# Changing an antibody Fv against UPF0473 protein EROP_13370

The target is UPF0473 protein EROP_13370 from Bacillota: MLDSNSLYVKDENGEEVKMTILFTFDAPEGAQYVVFQKAGSEDGEIYASRYNDEGELIPIGSDEEWDMVEEVINTFIEDEENAED

The starting Fv, numbered sequentially along each chain, is: VH: QVQLVQSGAEVKKPGSSVKVSCKASGGNLKYRIISWVRQAPGQGLEYLGYITARSGKTNYNEKFKGRVTITADKSTSTAYMELSSLRSEDTAVYYCARHRYGNFGEYSDINVWGQGTMVTVSS VL: DVVMTQSPLSLPVTLGQPASISCRSSQSLVDSNGNSALNWFQQRPGQSPRRLIYKASNRASGVPDRFSGSGSGTDFTLKISRVEAEDVGVYYCMQYLQLPLTFGQGTKLEIK

Here is the predicted structure of the unmutated complex.
Amino acid sequence: MLDSNSLYVKDENGEEVKMTILFTFDAPEGAQYVVFQKAGSEDGEIYASRYNDEGELIPIGSDEEWDMVEEVINTFIEDEENAED
Amino acid sequence: QVQLVQSGAEVKKPGSSVKVSCKASGGNLKYRIISWVRQAPGQGLEYLGYITARSGKTNYNEKFKGRVTITADKSTSTAYMELSSLRSEDTAVYYCARHRYGNFGEYSDINVWGQGTMVTVSS
Amino acid sequence: DVVMTQSPLSLPVTLGQPASISCRSSQSLVDSNGNSALNWFQQRPGQSPRRLIYKASNRASGVPDRFSGSGSGTDFTLKISRVEAEDVGVYYCMQYLQLPLTFGQGTKLEIK
Repeated sequence: MLDSNSLYVKDENGEEVKMTILFTFDAPEGAQYVVFQKAGSEDGEIYASRYNDEGELIPIGSDEEWDMVEEVINTFIEDEENAED
Repeated sequence: QVQLVQSGAEVKKPGSSVKVSCKASGGNLKYRIISWVRQAPGQGLEYLGYITARSGKTNYNEKFKGRVTITADKSTSTAYMELSSLRSEDTAVYYCARHRYGNFGEYSDINVWGQGTMVTVSS
Repeated sequence: DVVMTQSPLSLPVTLGQPASISCRSSQSLVDSNGNSALNWFQQRPGQSPRRLIYKASNRASGVPDRFSGSGSGTDFTLKISRVEAEDVGVYYCMQYLQLPLTFGQGTKLEIK
């Protein structure tokens, strides 16, 4: 059975790296975002990217876009901490 | 608005250590990279190292040869930088700086600076 | 280490006139996404640095549009189209492509 919480991205050497999806969300204008980290690196850095209908990742570019995305990430962190017991 | 608030100025003797704190307000350090940068009087900026607060993973500038220790307490959203075996040339303003989150395949830049902590090393 | 070289180191400018600051890296700053990993910071007298530009040409939020960054790879320029009194300070470029992070020496901008 395929794990729907995973995605694969290419690193700088063209090799695929498995990622764990933390969550996805849509902006009010309809742009779609994914927040993820390297599989097996649960305490490591997180990344975010916009994605299209084909599942391709589109880099986040501007401060305005990052500010919105980071606000959602901060909310996710707060909810995650409240849900842990 | 995220702010990085650092501990107050310190006067230290040569051979001692100093530990500077950097507390994030209006956000959480959990997944953040925090860098430390210093500036000697009248001089430019110099990188000391960083920490990824959640994992505790660090990187240190080799120039300091193990005199720098960077730690974080994610429960209090506070990062720390300790510099040991102080010398007079360590007199500087010490800054913490927070990196933006990034796209995979790129390094994230510094987007928020603390107010700085003056450390004076004198005999 | 990537060496960052700024010029000029001192830049007296007449109020209302343009200013231009050069930054050169000892190796390419292009990342795997094709962006140049270069910040420009402004440090006003007595203050901590403030981010002006990221990815060589992207103006940071809240930075006036008279500031612009250009360049790619190894050669970069910060321009101020019309210098104002509050622009006095020291300007630094920084590369964030690899560790250690490295800064240019700084360019001190003064009103003549």

All structures and effects on binding here are computed, not measured, and reflect how a structure prediction model judges the interface.

## VH I to A at position 33 and N to W at 103; VL Y to K at 54 and S to Y at 61

With these four changes together, the variant is predicted to bind far more weakly. In the starting design, VH I33 rests against target E45, and VH N103 touches target P59 and hydrogen-bonds to the I60 backbone. VL Y54 and S61 both hydrogen-bond to target D63.

The variant cannot be placed reliably on the target, so its contacts are unknown and no single change can be blamed. The starting sequence remains the working design.

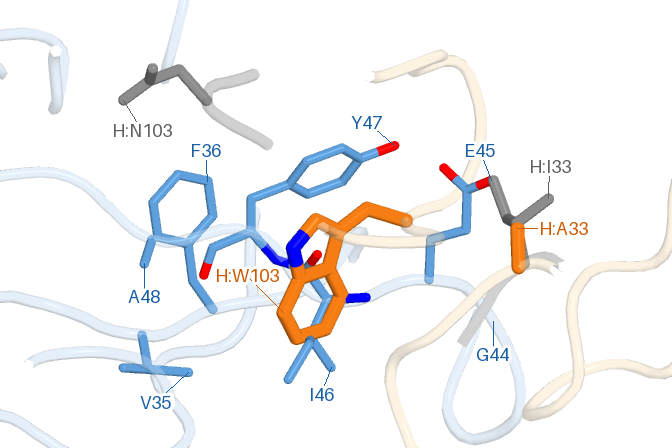
VH N to W at 103 and I to A at 33 are laid onto the starting pose near target E45, Y47 and A48, with old side chains gray, new ones orange and target residues blue. Only one of the repeated predictions is pictured each time, with dashes for its possible hydrogen bonds; some don't hold up in repeat predictions, and the text doesn't count them.

## VH R to S at position 54

Serine here is expected to enhance affinity. The arginine forms a salt bridge with target D43 and a hydrogen bond to the E42 backbone. Serine gives up both, but stays against D43 and bonds to its backbone. A small polar group may fit this target loop better than a long, flexible one. The change is kept.

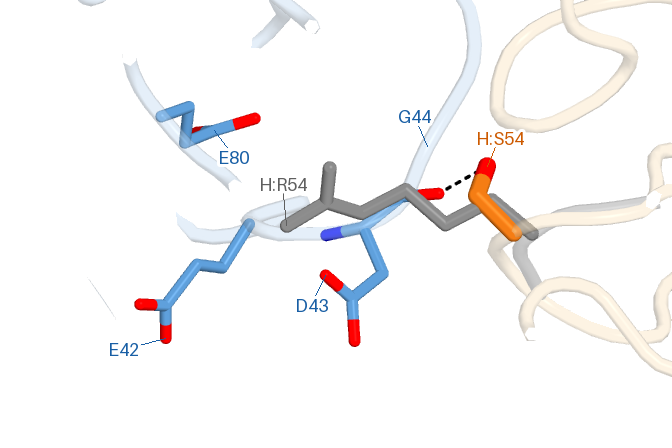
VH R to S at 54 is shown beside target E42, D43 and G44.

## VL S to R at position 61

Arginine leaves predicted binding about the same and is not adopted. It retains serine's backbone hydrogen bond to target D63 and adds a salt bridge to D67. Meanwhile VH R100 loses its bridge to target E70, so gain and loss may cancel.

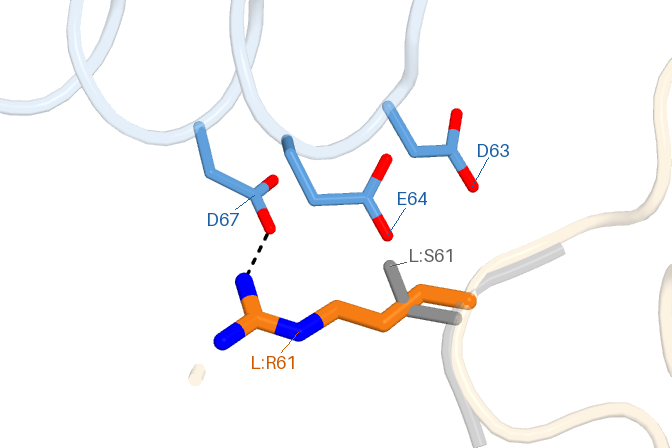
VL S to R at 61 is shown with target D63, E64 and D67.

## VH Y to D at position 31

The calculation disfavors aspartate. Tyrosine lies against target I46 and I77 and hydrogen-bonds to E80, whereas aspartate reaches only I46. Nearby, VH N28 and K30 lose their polar links to target E80, E81 and E84. Lost hydrophobic contact and repulsion from an acidic surface probably both contribute, and tyrosine stays.

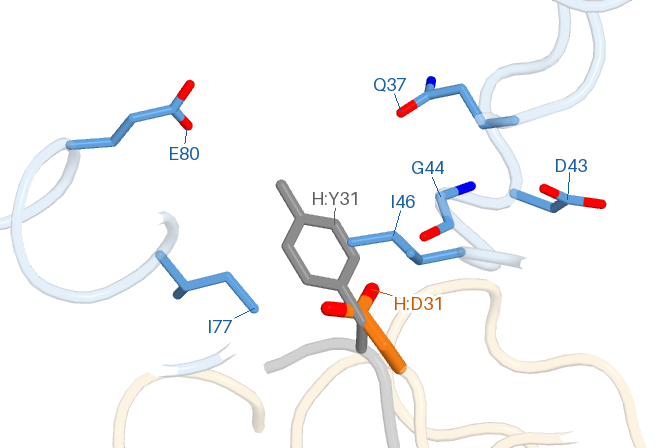
VH Y to D at 31 appears with target I46, I77 and E80.

## VH R to N at position 32

Asparagine is predicted to be harmless, though no improvement. The arginine's salt bridge to target E70 disappears, as does the backbone hydrogen bond from VH Y101 to that glutamate. The bridge may be dispensable because VH R98 also pairs with target E70. The working design keeps arginine.

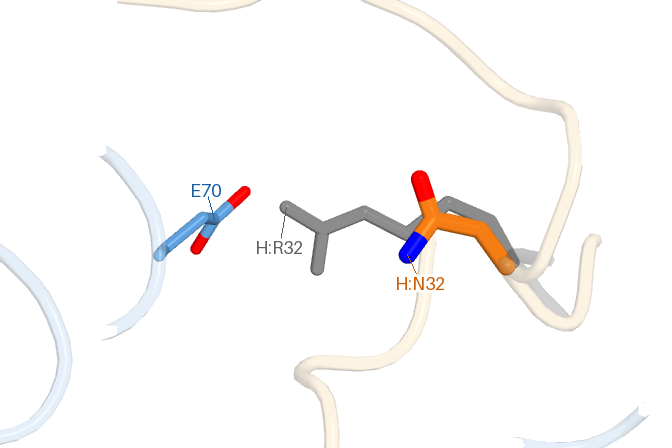
VH R to N at 32 is shown with target E70.

## VH T to N at position 52

The asparagine variant is inferior by the score and is set aside. Threonine only grazes target E45. Asparagine gains a hydrogen bond to the target D43 backbone, but VH S54 loses its own bond there, and VH N28 and Y31 lose theirs to target E81 and E80. The new bond appears to cost more than it supplies.

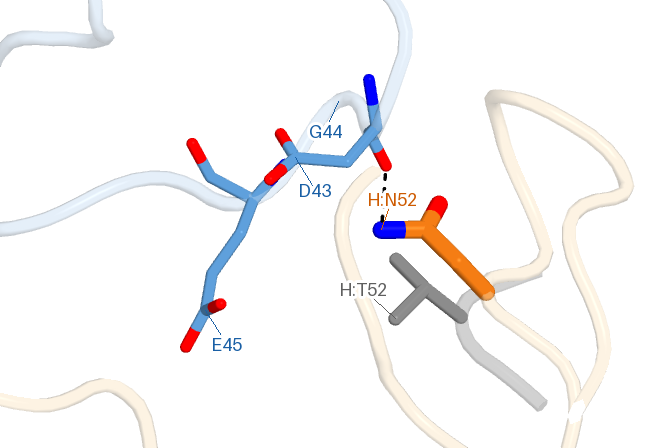
VH T to N at 52 sits beside target D43, G44 and E45.

## VH N to S at position 28

Serine makes little difference to predicted affinity and is not retained. It preserves the hydrogen bond to target E81 but loses asparagine's contact with I77. The salt bridge from VH R100 to target E70 also goes, as does the contact of VL S32 with target E12, suggesting that none of these is essential.

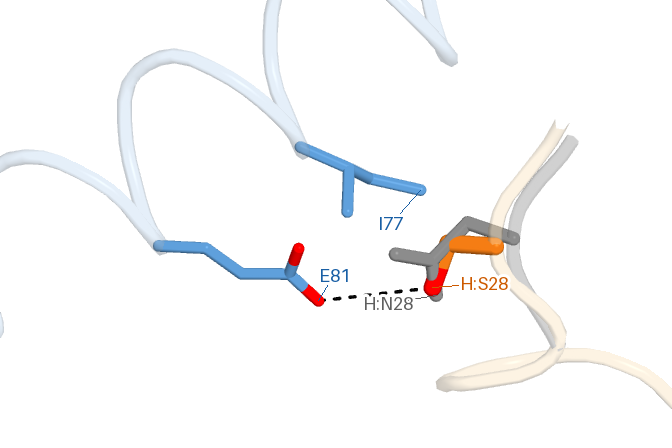
VH N to S at 28 is shown with target I77 and E81.

## VH I to R at position 33

With arginine here, the Fv is predicted to bind more tightly. In the working design, isoleucine scarcely reaches target E45. Arginine lies along it and forms a salt bridge, while VH T52 settles against the same glutamate and VH S54 shifts from target D43 to G44. Giving the carboxylate a charged partner is the likely benefit. This variant becomes the working design.

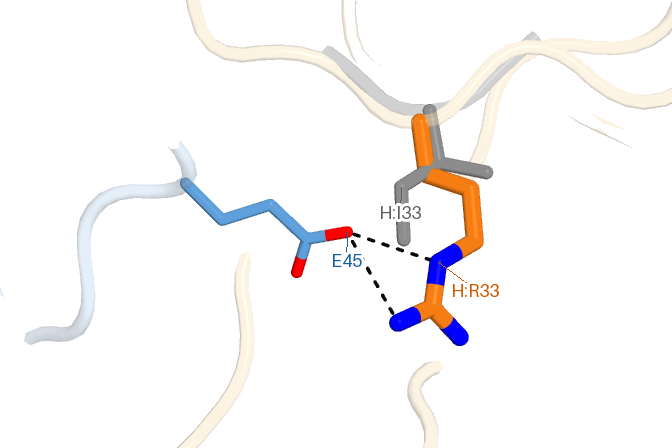
VH I to R at 33 appears next to target E45.

## VH Y to H at position 101, G to F at 102 and F to W at 104; VL Y to K at 54

These four changes are together neutral by the score. VH H101 keeps tyrosine's contacts with target I46, W66, E70 and I73. VH F102 adds contact with target E45 and Y47, and VH W104 reaches target K10, V17 and K38 while leaving F36. VL K54 makes a salt bridge with target D63 in place of tyrosine's packing.

The added contacts bring no computed gain, although opposing effects could be hidden within the group. None is carried forward.

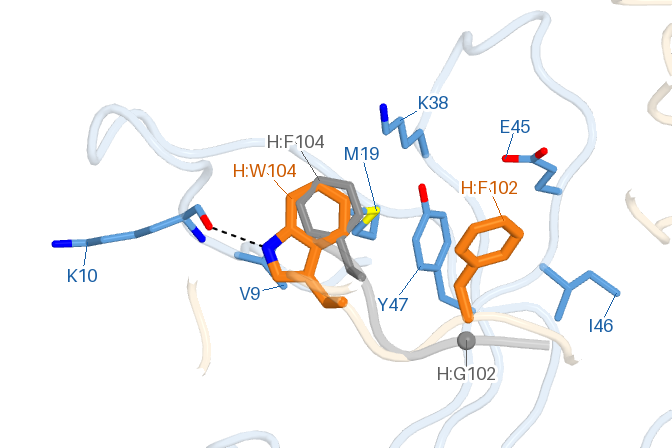
VH F to W at 104 and G to F at 102 are shown among target V9, K10, M19, E45 and Y47.

## VH N to Y at position 103

Tyrosine is expected to reduce affinity. Asparagine fits against target P59 and I60 and hydrogen-bonds to the I60 backbone. The ring instead lies against target S49 and L57, and neighboring VH F104 loses touch with target F36. The site seems to suit a compact amide that can bond to the main chain, and asparagine stays.

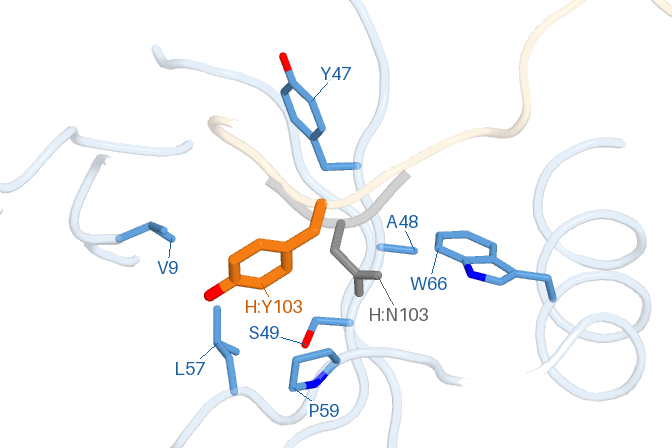
VH N to Y at 103 appears with target S49, L57 and P59.

## VH F to Y at position 104

Adding a hydroxyl to this ring is predicted to be harmless. Both rings contact target V9, M19, F36 and Y47, although tyrosine loses D11. This largely hydrophobic patch apparently accepts either one. The working design is unchanged.

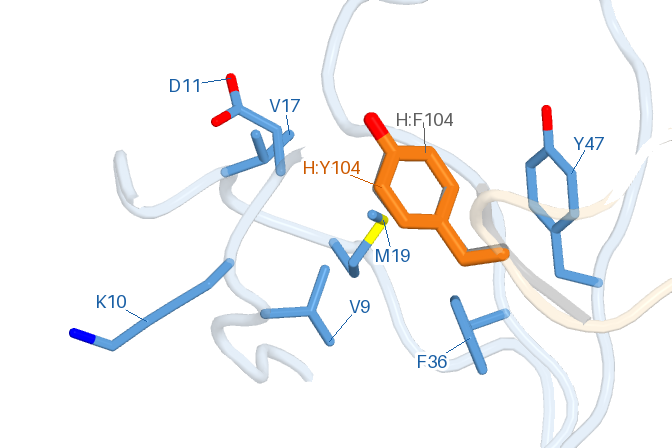
VH F to Y at 104 is shown among target V9, M19, F36 and Y47.

## VH R to L at position 100

The leucine variant is predicted to bind more weakly. Arginine forms salt bridges with target D63, D67 and E70 and leans on W66, while leucine only brushes E70. A shorter, uncharged side chain presumably cannot serve this acidic helix face, so arginine is retained.

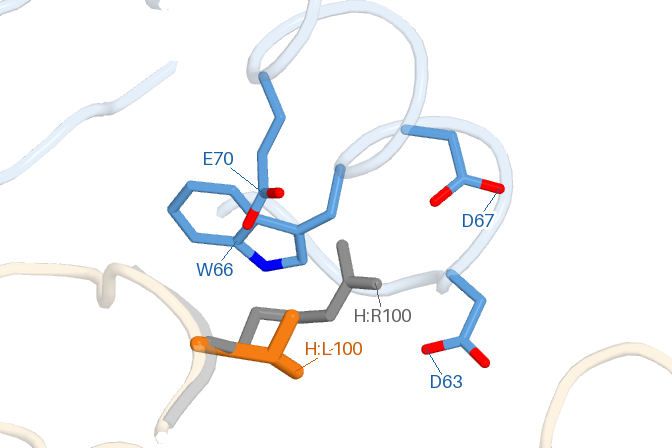
VH R to L at 100 is shown with target D63, W66, D67 and E70.

## VH G to K at position 102

The calculation favors lysine. Glycine offers only a main-chain hydrogen bond with target A48. Lysine preserves it, lies against target Y47 and forms a salt bridge with E45. Its hydrocarbon stem and charged tip plausibly suit this pairing of an aromatic ring and an acid. VH K30 also gains contact with target I77. Lysine joins the working design.

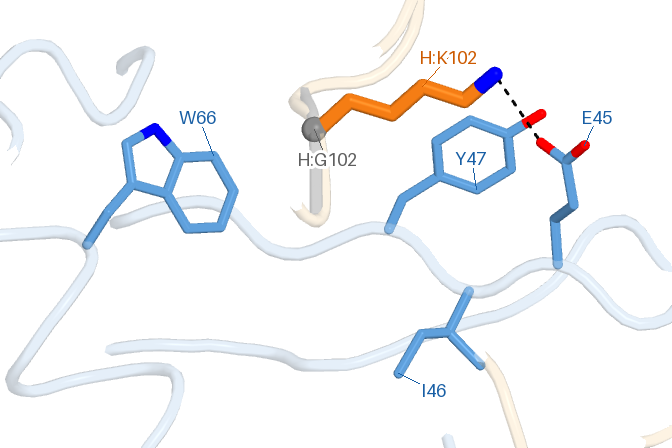
VH G to K at 102 appears beside target E45 and Y47.

## VH Y to F at position 101, F to Y at 104 and Y to P at 107; VL N to Y at 33

This combination is superior by the score, and all four changes are kept. VH F101 makes the same contacts as tyrosine. VH Y104 holds the hydrophobic patch but releases target D11 and K38, and VH position 107 has no lasting contact before or after. VL Y33 reaches target P59, which asparagine does not.

Elsewhere, VH S55 and VL K55 gain hydrogen bonds to the backbones of target E42 and G61, respectively. The ring against proline may help, but the gain cannot be assigned to any one change.

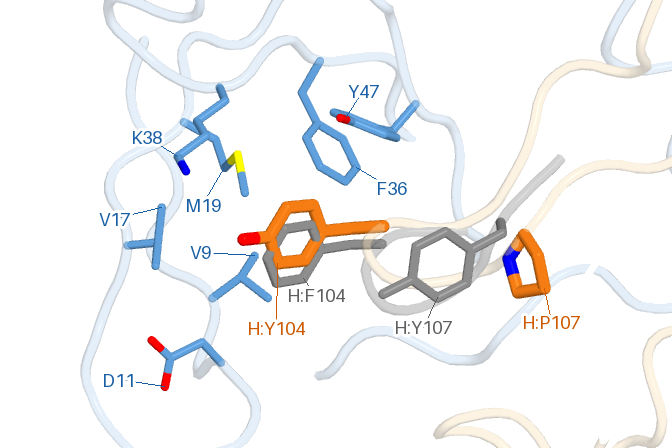
VH F to Y at 104 and Y to P at 107 are shown with target V9, M19, F36 and Y47.

## VH T to V at position 52

Valine leaves expected affinity essentially unchanged. It resembles threonine in shape and touches the same target residues, G44 and E45, which suggests that the hydroxyl matters little. Threonine remains.

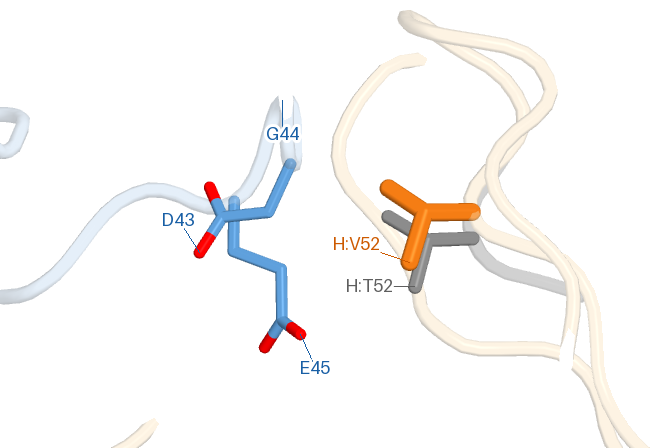
VH T to V at 52 sits beside target G44 and E45.

## VL S to N at position 36

The calculation is indifferent to asparagine here. Neither side chain keeps contact with the target. Contacts of VH S54, S55 and K57 around target E42 and D43 rearrange without evident net effect, and serine stays.

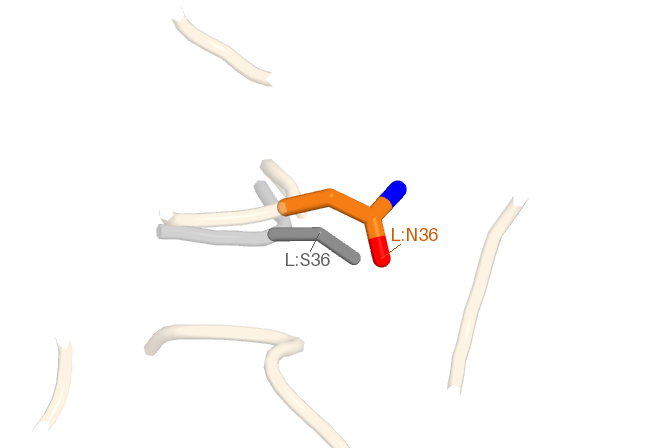
VL S to N at 36 is shown with no target residue near enough to draw.

## VH F to Y at position 101, K to R at 102 and Y to F at 104; VL Y to R at 33

The variant with these changes is predicted to bind about as well as the working design. VH Y101, VH R102 and VL R33 each reproduce their predecessor's contacts, including the salt bridge to target E45 and the packing against P59. VH F104 adds target D11, V17 and K38, while the hydrogen bonds to the target E42 and G61 backbones disappear. Largely preserved chemistry may explain the tie, and the changes are not adopted.

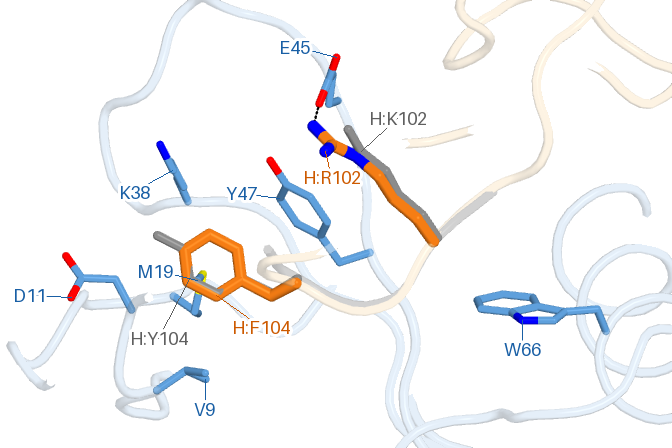
VH Y to F at 104 and K to R at 102 appear with target V9, M19, E45 and Y47.

## VH S to Y at position 54, F to Y at 101 and Y to F at 104; VL Y to N at 33

Together, these changes are predicted to be harmful. VH Y54 touches target G44 but lacks serine's hydrogen bond to its backbone. VL N33 loses target P59, and VL K55 loses its bond to target G61. The rings at VH 101 and 104 keep or extend their contacts.

Because the preceding variant tolerates those same ring swaps, suspicion falls on VH 54 and VL 33, though neither is isolated. The working design stands.

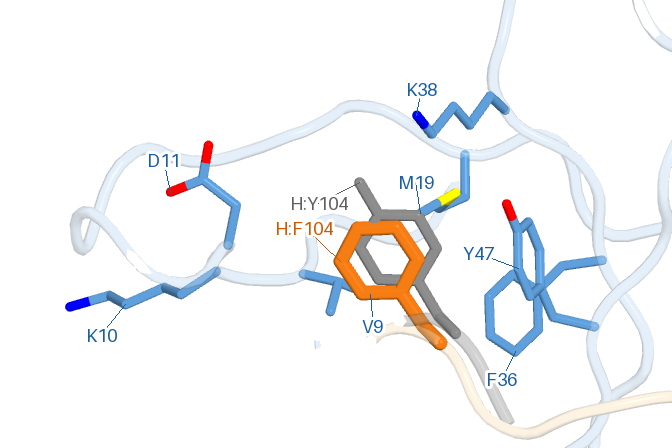
VH Y to F at 104 is shown among target V9, D11, M19, F36, K38 and Y47.

## The resulting design

The best design carries VH R33, S54, F101, K102, Y104 and P107, together with VL Y33. It is predicted to bind far more tightly than the starting Fv, and its interface is modelled with confidence.

Its sequence is: VH: QVQLVQSGAEVKKPGSSVKVSCKASGGNLKYRRISWVRQAPGQGLEYLGYITASSGKTNYNEKFKGRVTITADKSTSTAYMELSSLRSEDTAVYYCARHRFKNYGEPSDINVWGQGTMVTVSS VL: DVVMTQSPLSLPVTLGQPASISCRSSQSLVDSYGNSALNWFQQRPGQSPRRLIYKASNRASGVPDRFSGSGSGTDFTLKISRVEAEDVGVYYCMQYLQLPLTFGQGTKLEIK

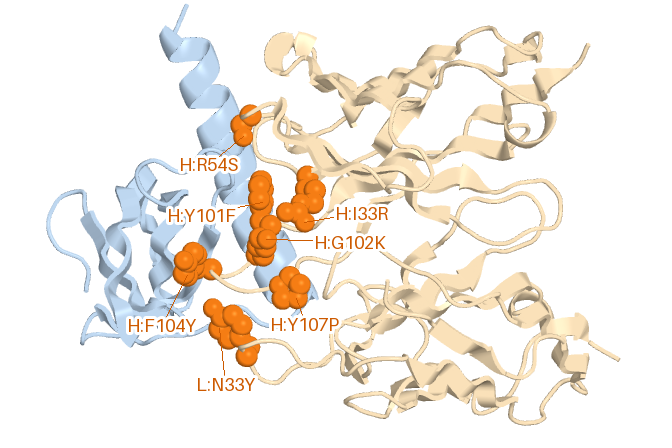
The whole complex is shown with the target pale blue, the Fv pale orange and the side chains that differ from the start as orange spheres.

## What this target wants from a binder

The predictions favor positive charges placed against particular acids: VH R33 and K102 at target E45, and VH R100 at the helix bearing target D63 and E70. Charge does not count equally everywhere, since adding arginine at VL 61 or removing it at VH 32 has little computed effect.

Aromatic rings cover the hydrophobic surfaces. VH Y31 meets target I46 and I77, VH 101 meets target I46, W66 and I73, and VH 104 meets target V9, M19, F36 and Y47. Either phenylalanine or tyrosine appears to serve at 101 and 104. Along the target's loops, the predictions favor compact residues: serine at VH 54 and asparagine at VH 103 for hydrogen bonds to the backbone, and threonine or valine at VH 52.

The calculations argue against aspartate at VH 31, asparagine at VH 52, leucine at VH 100, a bulky ring at VH 103 and, less certainly, large side chains at VH 54.